Target, a plant-specific domain TIGR01589 family protein from Poaceae (possibly one domain of it): MALGDNSNPASYIHTVQHLIERCMTFGMSMEECMEALAKRADVQPVVTSTVWKELEKENKEFFDQYKQWMSEKRSATSNS

Starting antibody Fv: VH: QVQLVESGGGVVQPGRSLRLSCAASGFTFSDYWMHWIRQSPGKGLEWVAIINGEVDLTYYADSVKGRFTISRDNSKNTLYLQMNSLRAEDTAVYYCAKDLSLGKLGVSAMDVWGQGTTVTVSS VL: DIQMTQSPSTLSTSVGDRVTITCRASQSIVSLLAWYQQKPGKAPKLLIYKASSLQSGVPSRFSGSGSGTEFTLTISSLQPDDFATYYCQQLFSGYTFGQGTKLEIK

Predicted starting complex, target first:
Amino acid sequence: MALGDNSNPASYIHTVQHLIERCMTFGMSMEECMEALAKRADVQPVVTSTVWKELEKENKEFFDQYKQWMSEKRSATSNS
Amino acid sequence: QVQLVESGGGVVQPGRSLRLSCAASGFTFSDYWMHWIRQSPGKGLEWVAIINGEVDLTYYADSVKGRFTISRDNSKNTLYLQMNSLRAEDTAVYYCAKDLSLGKLGVSAMDVWGQGTTVTVSS
Amino acid sequence: DIQMTQSPSTLSTSVGDRVTITCRASQSIVSLLAWYQQKPGKAPKLLIYKASSLQSGVPSRFSGSGSGTEFTLTISSLQPDDFATYYCQQLFSGYTFGQGTKLEIK
């Protein structure tokens, strides 16, 4: 089921933002999130990357910690 | 007024299947991510799975991946958990919960829980 | 996975006491932490989200603080209704709960 066609572009962007935030909870990179939302929610990858980059601008400290944590988690997981 | 009621628990043998249901009322069900969480004396509280309100976006704990499937029917305001290939370690009280989605930081919490349904997996 | 360790495991205390419960994460979770209260035979109830935000309907005697790896739940003046088990939960990567802290009557 595709993500709904909201008549308000701001509402659509807010929905995409929320989906991105959930992808991050599960350790996804921007590229992984772009692929997942394209397949599962019919969100164009360019929309996902644009919203991700805006979130990063607004939350730089959080994103710096997230990227480091994600790198450490992936190293630990791949060792099994 | 928000209410969640689980059902479908029972006693089953290892390797069997069960399907849990969670009836929701008092809120716009399709607006919210929904969770399953379980609680056992051995492992305490353990998150199991999450599903988006409108699109087919789901995530699972590693311990249940490939065996459990979370789903929902928004027309019936009902959340489901299909549990296949059940093991003794799946024995727990299973709760459904509504997500509290807040803002840009991916903040969530489980703000309303059901009363739970008990699943016992034993020979 | 991010491990969440609560202390103490059990706390014996009296009505009117100030109570502090600690939760430690094995790595930084920024401020993505929630606190829950659970009474026997009942589901957990959300108290605090995002480390310090009070959930609607929760009495103001409950407060949360901390960021990074160390977090506290404080009850400023314990009431009879507050004897329960308390759980923290990180929401930064997946959803990991602490093992619980039981508040008992002294």

The site was mostly helical. The heavy chain covered the target's Leu19, Arg22, Phe26 and Arg40, while the light chain met its Thr25, Phe62, Tyr66 and Trp69. Antibody residues are labelled heavy or light and numbered sequentially along each chain; unlabelled residues are the target's. All structures and outcomes came from prediction, and real binding may differ.

In the first step, given heavy Asp99→Thr, predicted binding dropped sharply. The aspartate, in CDR-H3, had formed a salt bridge with Arg22, and the variant had no reliable pose. Threonine is uncharged, so losing that pairing was the likely cause.

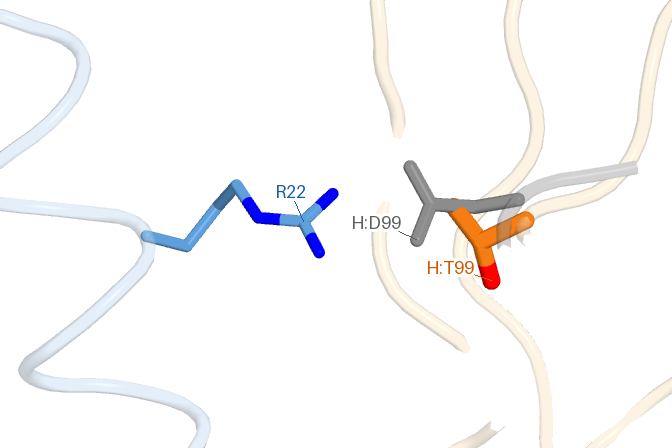
Heavy Asp99→Thr overlaid on the parent pose by Arg22, with the old side chain gray, the new one orange and target residues blue. Throughout, dashed lines are the polar contacts of just the one model drawn; a bond that most other predictions lack is treated as absent in the text.

After heavy Tyr59→Thr + heavy Gly103→Tyr, modelled binding was far weaker. Heavy Tyr59, in CDR-H2, had rested against Phe26 and Met28, while heavy Gly103 only grazed Gln17 and Glu21. No convincing complex emerged; lost aromatic packing or crowding in CDR-H3 could have been responsible.

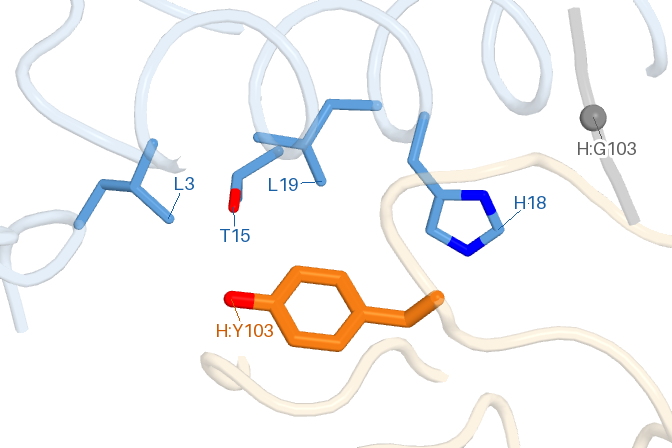
Heavy Gly103→Tyr overlaid on the parent pose, with Leu3, Thr15, His18 and Leu19.

The heavy Glu54→Trp + light Ser93→Ile variant was a stronger predicted binder and became the parent sequence. The glutamate had hardly reached Met1, whereas tryptophan lay against Leu3, Thr15, His18 and Leu19. In CDR-L3, isoleucine kept serine's contact with Trp69 and added Tyr66, although light Phe92 let go of Trp69. Both substitutions plausibly buried more nonpolar surface, but their shares could not be separated.

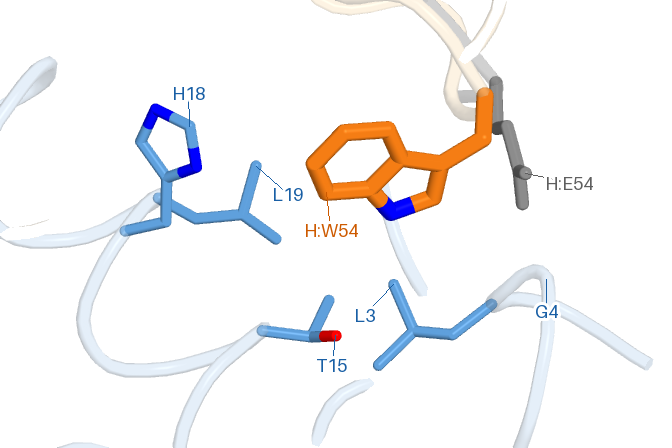
Heavy Glu54→Trp with Leu3, Gly4, Thr15, His18 and Leu19.

With heavy Tyr59→Lys + heavy Asp99→Thr, one would expect much weaker binding. This removed the ring beside Phe26 and the charge paired with Arg22, leaving no dependable pose. The threonine had been damaging alone, so little could be learned about the lysine.

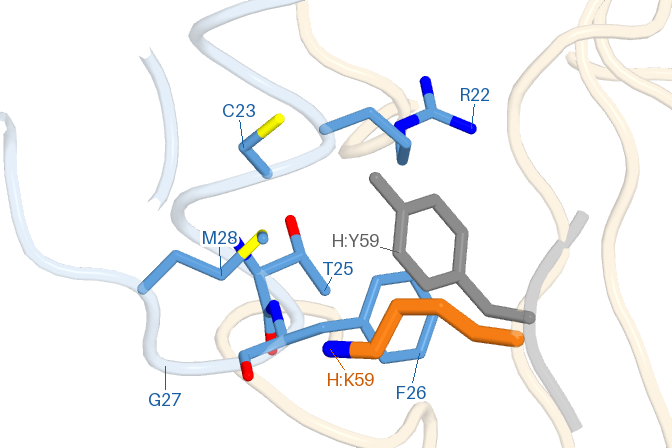
Heavy Tyr59→Lys overlaid on the parent pose, with Arg22, Phe26, Met28 and neighbouring target residues.

For heavy Asn52→Arg + light Phe92→Val, the computed verdict was strongly destabilizing for binding. The asparagine had skimmed Leu19, and the phenylalanine had nestled against Phe62, Gln65 and Tyr66. The variant could not be placed confidently. Valine may have been too small for that aromatic patch, or arginine awkward near Leu19.

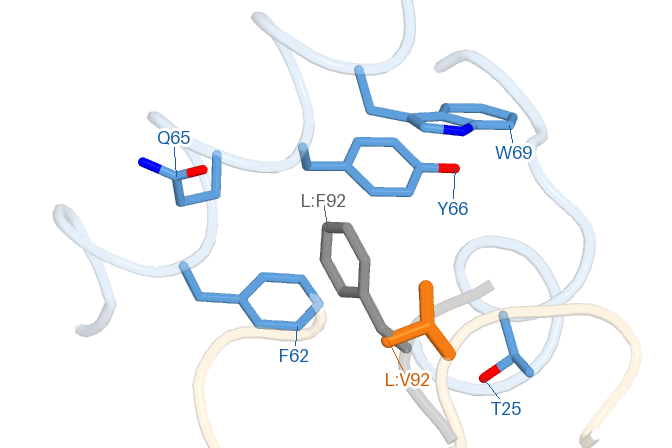
Light Phe92→Val overlaid on the parent pose, with Thr25, Phe62, Gln65, Tyr66 and Trp69.

Given heavy Val55→Ile + light Ser28→Gly, predicted binding rose, and both were carried forward. The slightly longer isoleucine kept Leu3 and Ala41 and also reached Leu19, suggesting a better hydrophobic fit. Light position 28, in CDR-L1, still only brushed Gln65, but nearby light Val30 picked up Glu61, so either substitution could have helped.

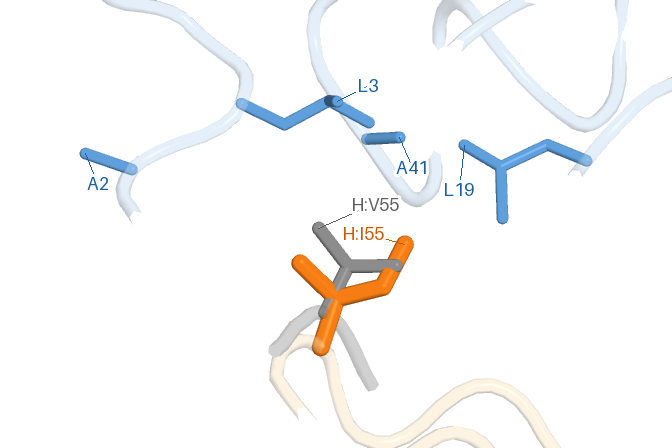
Heavy Val55→Ile with Ala2, Leu3, Leu19 and Ala41.

Binding after heavy Ile55→Leu + light Ile93→Tyr was predicted to be much weaker. Leucine, branched differently, held Leu19 but lost Leu3 and Ala41. Tyrosine kept Trp69 while trading Tyr66 for Phe26 and Gly27. Both were still largely hydrophobic, so shape probably mattered at one or both positions.

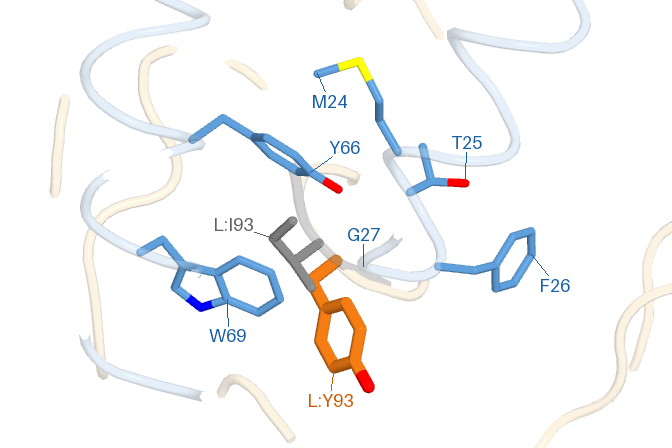
Light Ile93→Tyr with Phe26, Gly27, Tyr66, Trp69 and neighbouring target residues.

Light Gly94→Pro gave a far weaker binder in the model. The glycine's backbone had hydrogen-bonded to the backbone of Thr25, whereas proline made no lasting contact, and heavy Trp47 came off Phe26. Proline lacks an amide hydrogen and restricts loop geometry, either of which might have broken that bond.

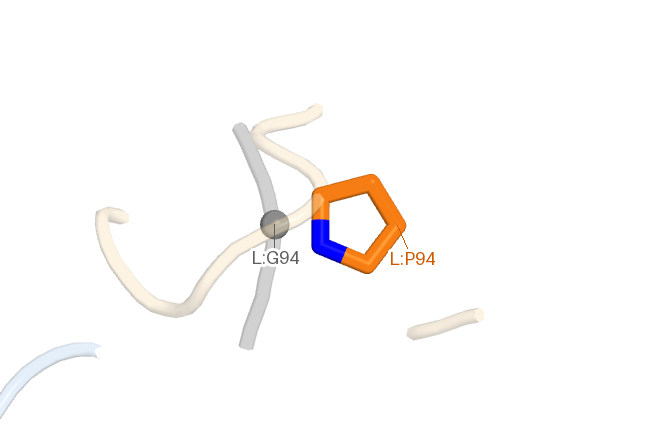
Light Gly94→Pro, with the old binder overlaid on the new pose.

One would expect the heavy Trp54→Ile + light Ile93→Asn variant to bind far more weakly. In the current parent, the tryptophan had touched Met1 and Thr15, and the isoleucine Tyr66 and Trp69. Shrinking one and making the other polar presumably cost packing, and no trustworthy pose was found.

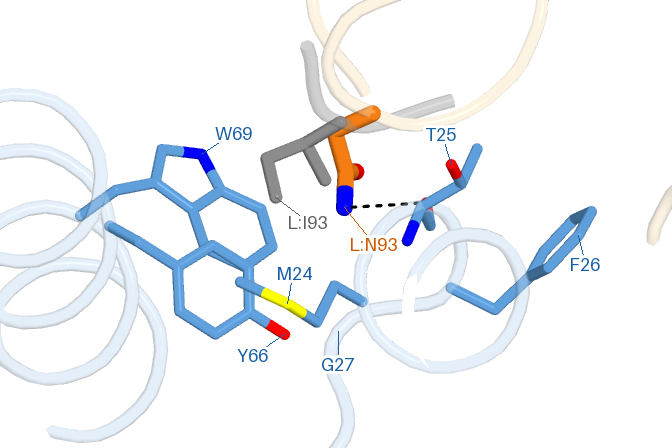
Light Ile93→Asn with Tyr66, Trp69 and neighbouring target residues.

Heavy Leu57→Glu + light Gly28→Ala was computed to destabilize binding. Glutamate lay along Arg40 as leucine had, but formed no salt bridge, and alanine still barely met Gln65. Some contacts were even gained elsewhere, so the contacts did not explain the decline.

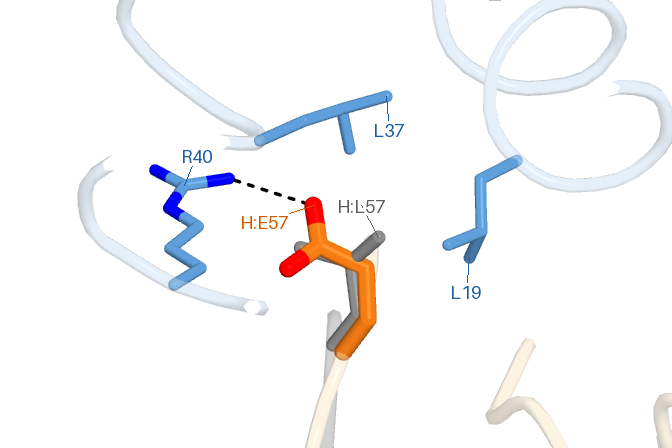
Heavy Leu57→Glu with Leu19, Leu37 and Arg40.

With heavy Leu57→Asn + light Gly94→Glu, predicted binding fell steeply. The pose shifted, and asparagine sat on Phe26 instead of Arg40. Glutamate touched Trp69 and formed a salt bridge with Lys73, but the backbone bond to Thr25 was gone. The new charge pair apparently could not repay the disrupted fit.

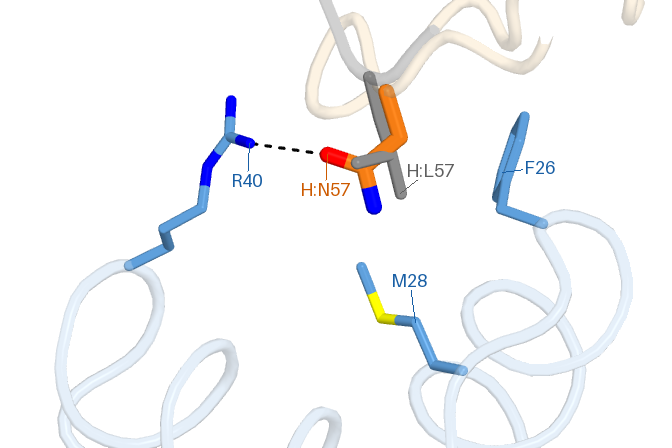
Heavy Leu57→Asn with Phe26, Met28 and Arg40, the old binder overlaid on the new pose.

After light Leu91→Tyr, modelled binding was stronger, and this became the parent sequence. Both side chains only grazed Thr25, but heavy Leu105 now also reached Leu55. The benefit may have been indirect, with the ring helping to position CDR-H3.

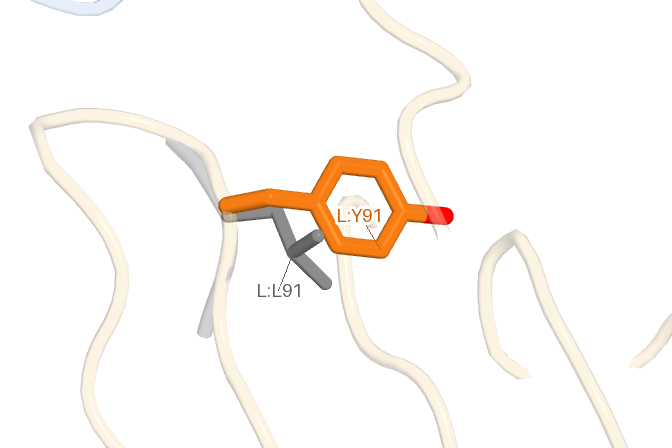
Light Leu91→Tyr, with no target residue close enough to draw.

The heavy Ser108→Gly + light Gly28→Leu variant was a much weaker predicted binder. Heavy position 108 stayed at the fringe of Arg22. The leucine settled onto Gln65, and light Val30 exchanged Glu61 for Phe62 and a backbone hydrogen bond to Gln65. These contacts gave no clear reason; a looser CDR-H3 or strained CDR-L1 was possible.

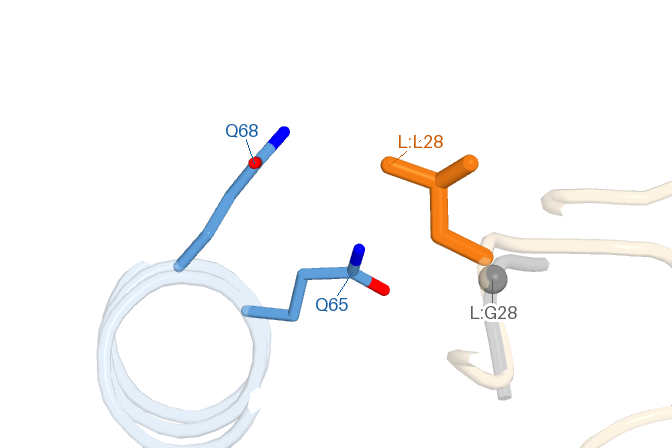
Light Gly28→Leu with Gln65 and Gln68.

With light Tyr91→Lys + light Gly94→Asn, one would expect far looser binding. Asparagine preserved the backbone bond to Thr25, and lysine, like tyrosine, scarcely touched that residue. However, heavy Leu105 lost Leu55 and Phe63. That fitted a supporting role for the tyrosine, though the asparagine could also have hurt.

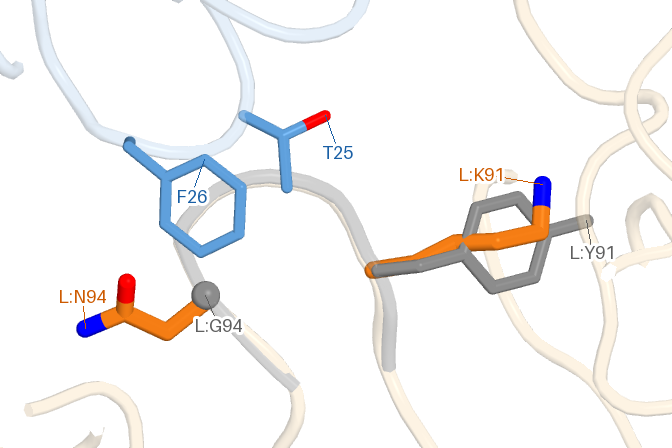
Light Tyr91→Lys + light Gly94→Asn with Thr25 and Phe26.

For light Phe92→Pro + light Ile93→Asn, the prediction was severely destabilized binding. Together, the original side chains had covered Phe62, Gln65, Tyr66 and Trp69. The variant had no credible pose, probably because CDR-L3 lost much of its hydrophobic face.

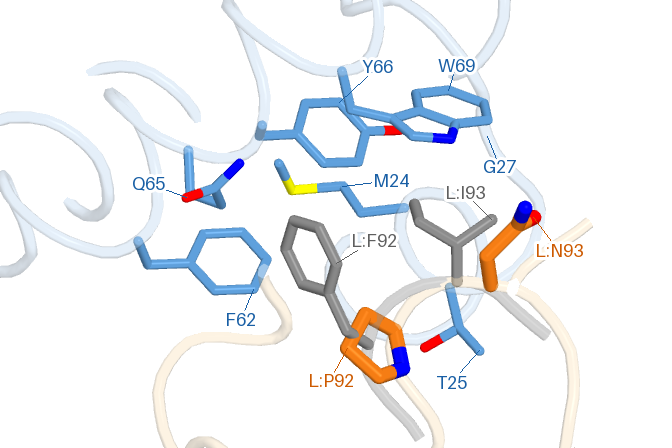
Light Phe92→Pro + light Ile93→Asn overlaid on the parent pose, with Phe62, Gln65, Tyr66, Trp69 and neighbouring target residues.

Given light Leu32→Asp + light Ile93→Val, computed binding dropped heavily. Valine retained Tyr66 and Trp69, but aspartate nearly lost the Phe62 contact that leucine had made, and several heavy-chain contacts went too. A carboxylate beside an aromatic ring was the likelier problem, though it was not tested alone.

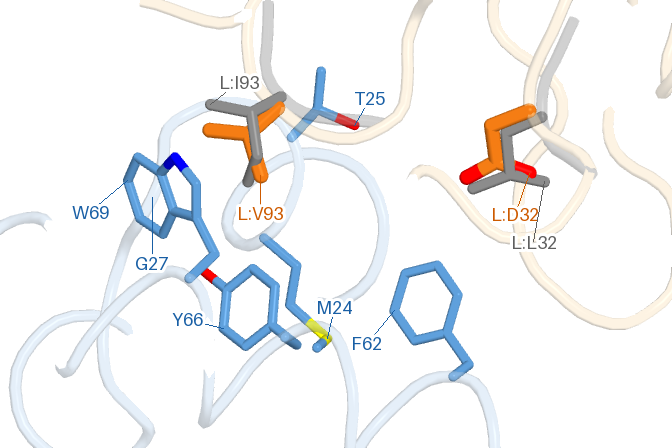
Light Leu32→Asp + light Ile93→Val with Phe62, Tyr66, Trp69 and neighbouring target residues.

Predicted binding after heavy Tyr32→Asn was about the same, and the parent sequence was kept. Neither side chain at this CDR-H1 position made steady contact with the target. Heavy Ser101 gained a hydrogen bond to Arg22, with no evident benefit.

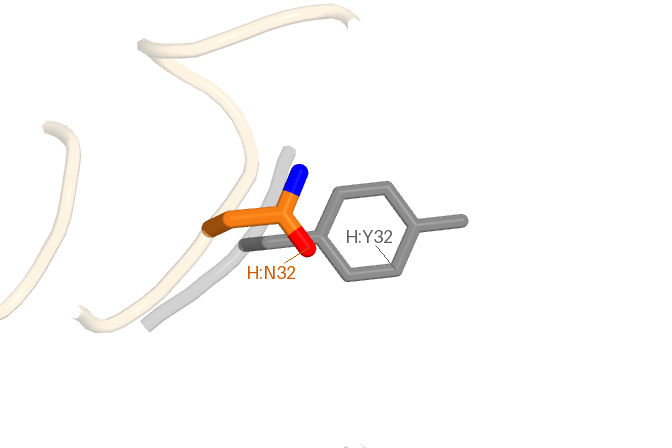
Heavy Tyr32→Asn, with no target residue close enough to draw.

Light Ile93→Asn on its own made a far weaker predicted binder. Asparagine kept Trp69 and hydrogen-bonded to the Thr25 backbone, but lost Tyr66, while heavy Ile50 came off Arg22. The polar bond seemed a poor exchange for nonpolar packing, and this substitution may have accounted for much of the damage in the earlier pairs containing it.

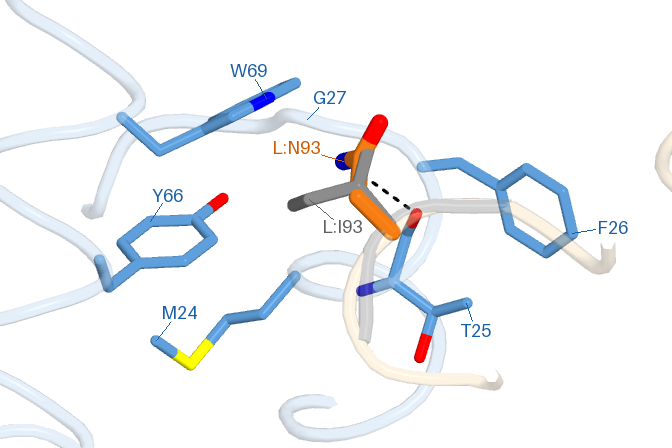
Light Ile93→Asn with Thr25, Tyr66, Trp69 and neighbouring target residues.

The best design carried heavy Glu54→Trp + heavy Val55→Ile + light Ser28→Gly + light Leu91→Tyr + light Ser93→Ile. It was predicted to bind far better than the start, with a confidently modelled interface.

Final sequence: VH: QVQLVESGGGVVQPGRSLRLSCAASGFTFSDYWMHWIRQSPGKGLEWVAIINGWIDLTYYADSVKGRFTISRDNSKNTLYLQMNSLRAEDTAVYYCAKDLSLGKLGVSAMDVWGQGTTVTVSS VL: DIQMTQSPSTLSTSVGDRVTITCRASQGIVSLLAWYQQKPGKAPKLLIYKASSLQSGVPSRFSGSGSGTEFTLTISSLQPDDFATYYCQQYFIGYTFGQGTKLEIK

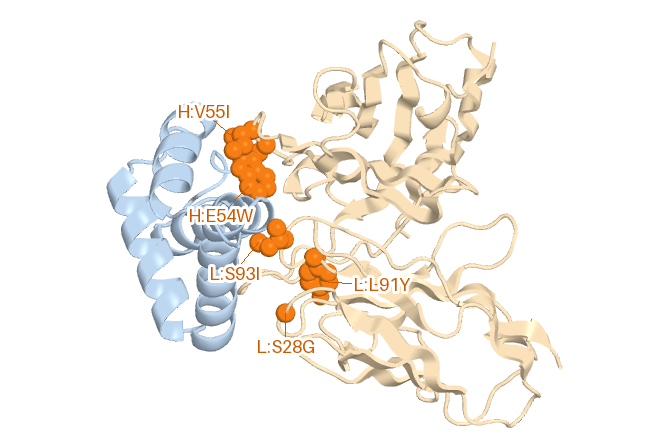
The final complex, with the target pale blue, the binder pale orange and side chains that differ from the start as orange spheres.

Overall, the predictions favored hydrophobic packing around a few polar anchors. Single substitutions gave the clearest evidence: an acidic heavy Asp99 for Arg22, a flexible light Gly94 for the Thr25 backbone, a nonpolar light Ile93 against Tyr66 and Trp69, and an aromatic light Tyr91, which seemed to support heavy Leu105.

Paired substitutions suggested, less firmly, a large aromatic at heavy 54 and isoleucine at heavy 55 for the Leu3, Thr15 and Leu19 patch. They also favored keeping heavy Leu57 along Arg40, heavy Tyr59 on Phe26, light Leu32 and light Phe92 on Phe62, and glycine at light 28. The changes to avoid were proline at light 92 or 94, removal of the charge facing Arg22, and polar or charged replacements for the hydrophobic contacts, even when they offered a new hydrogen bond.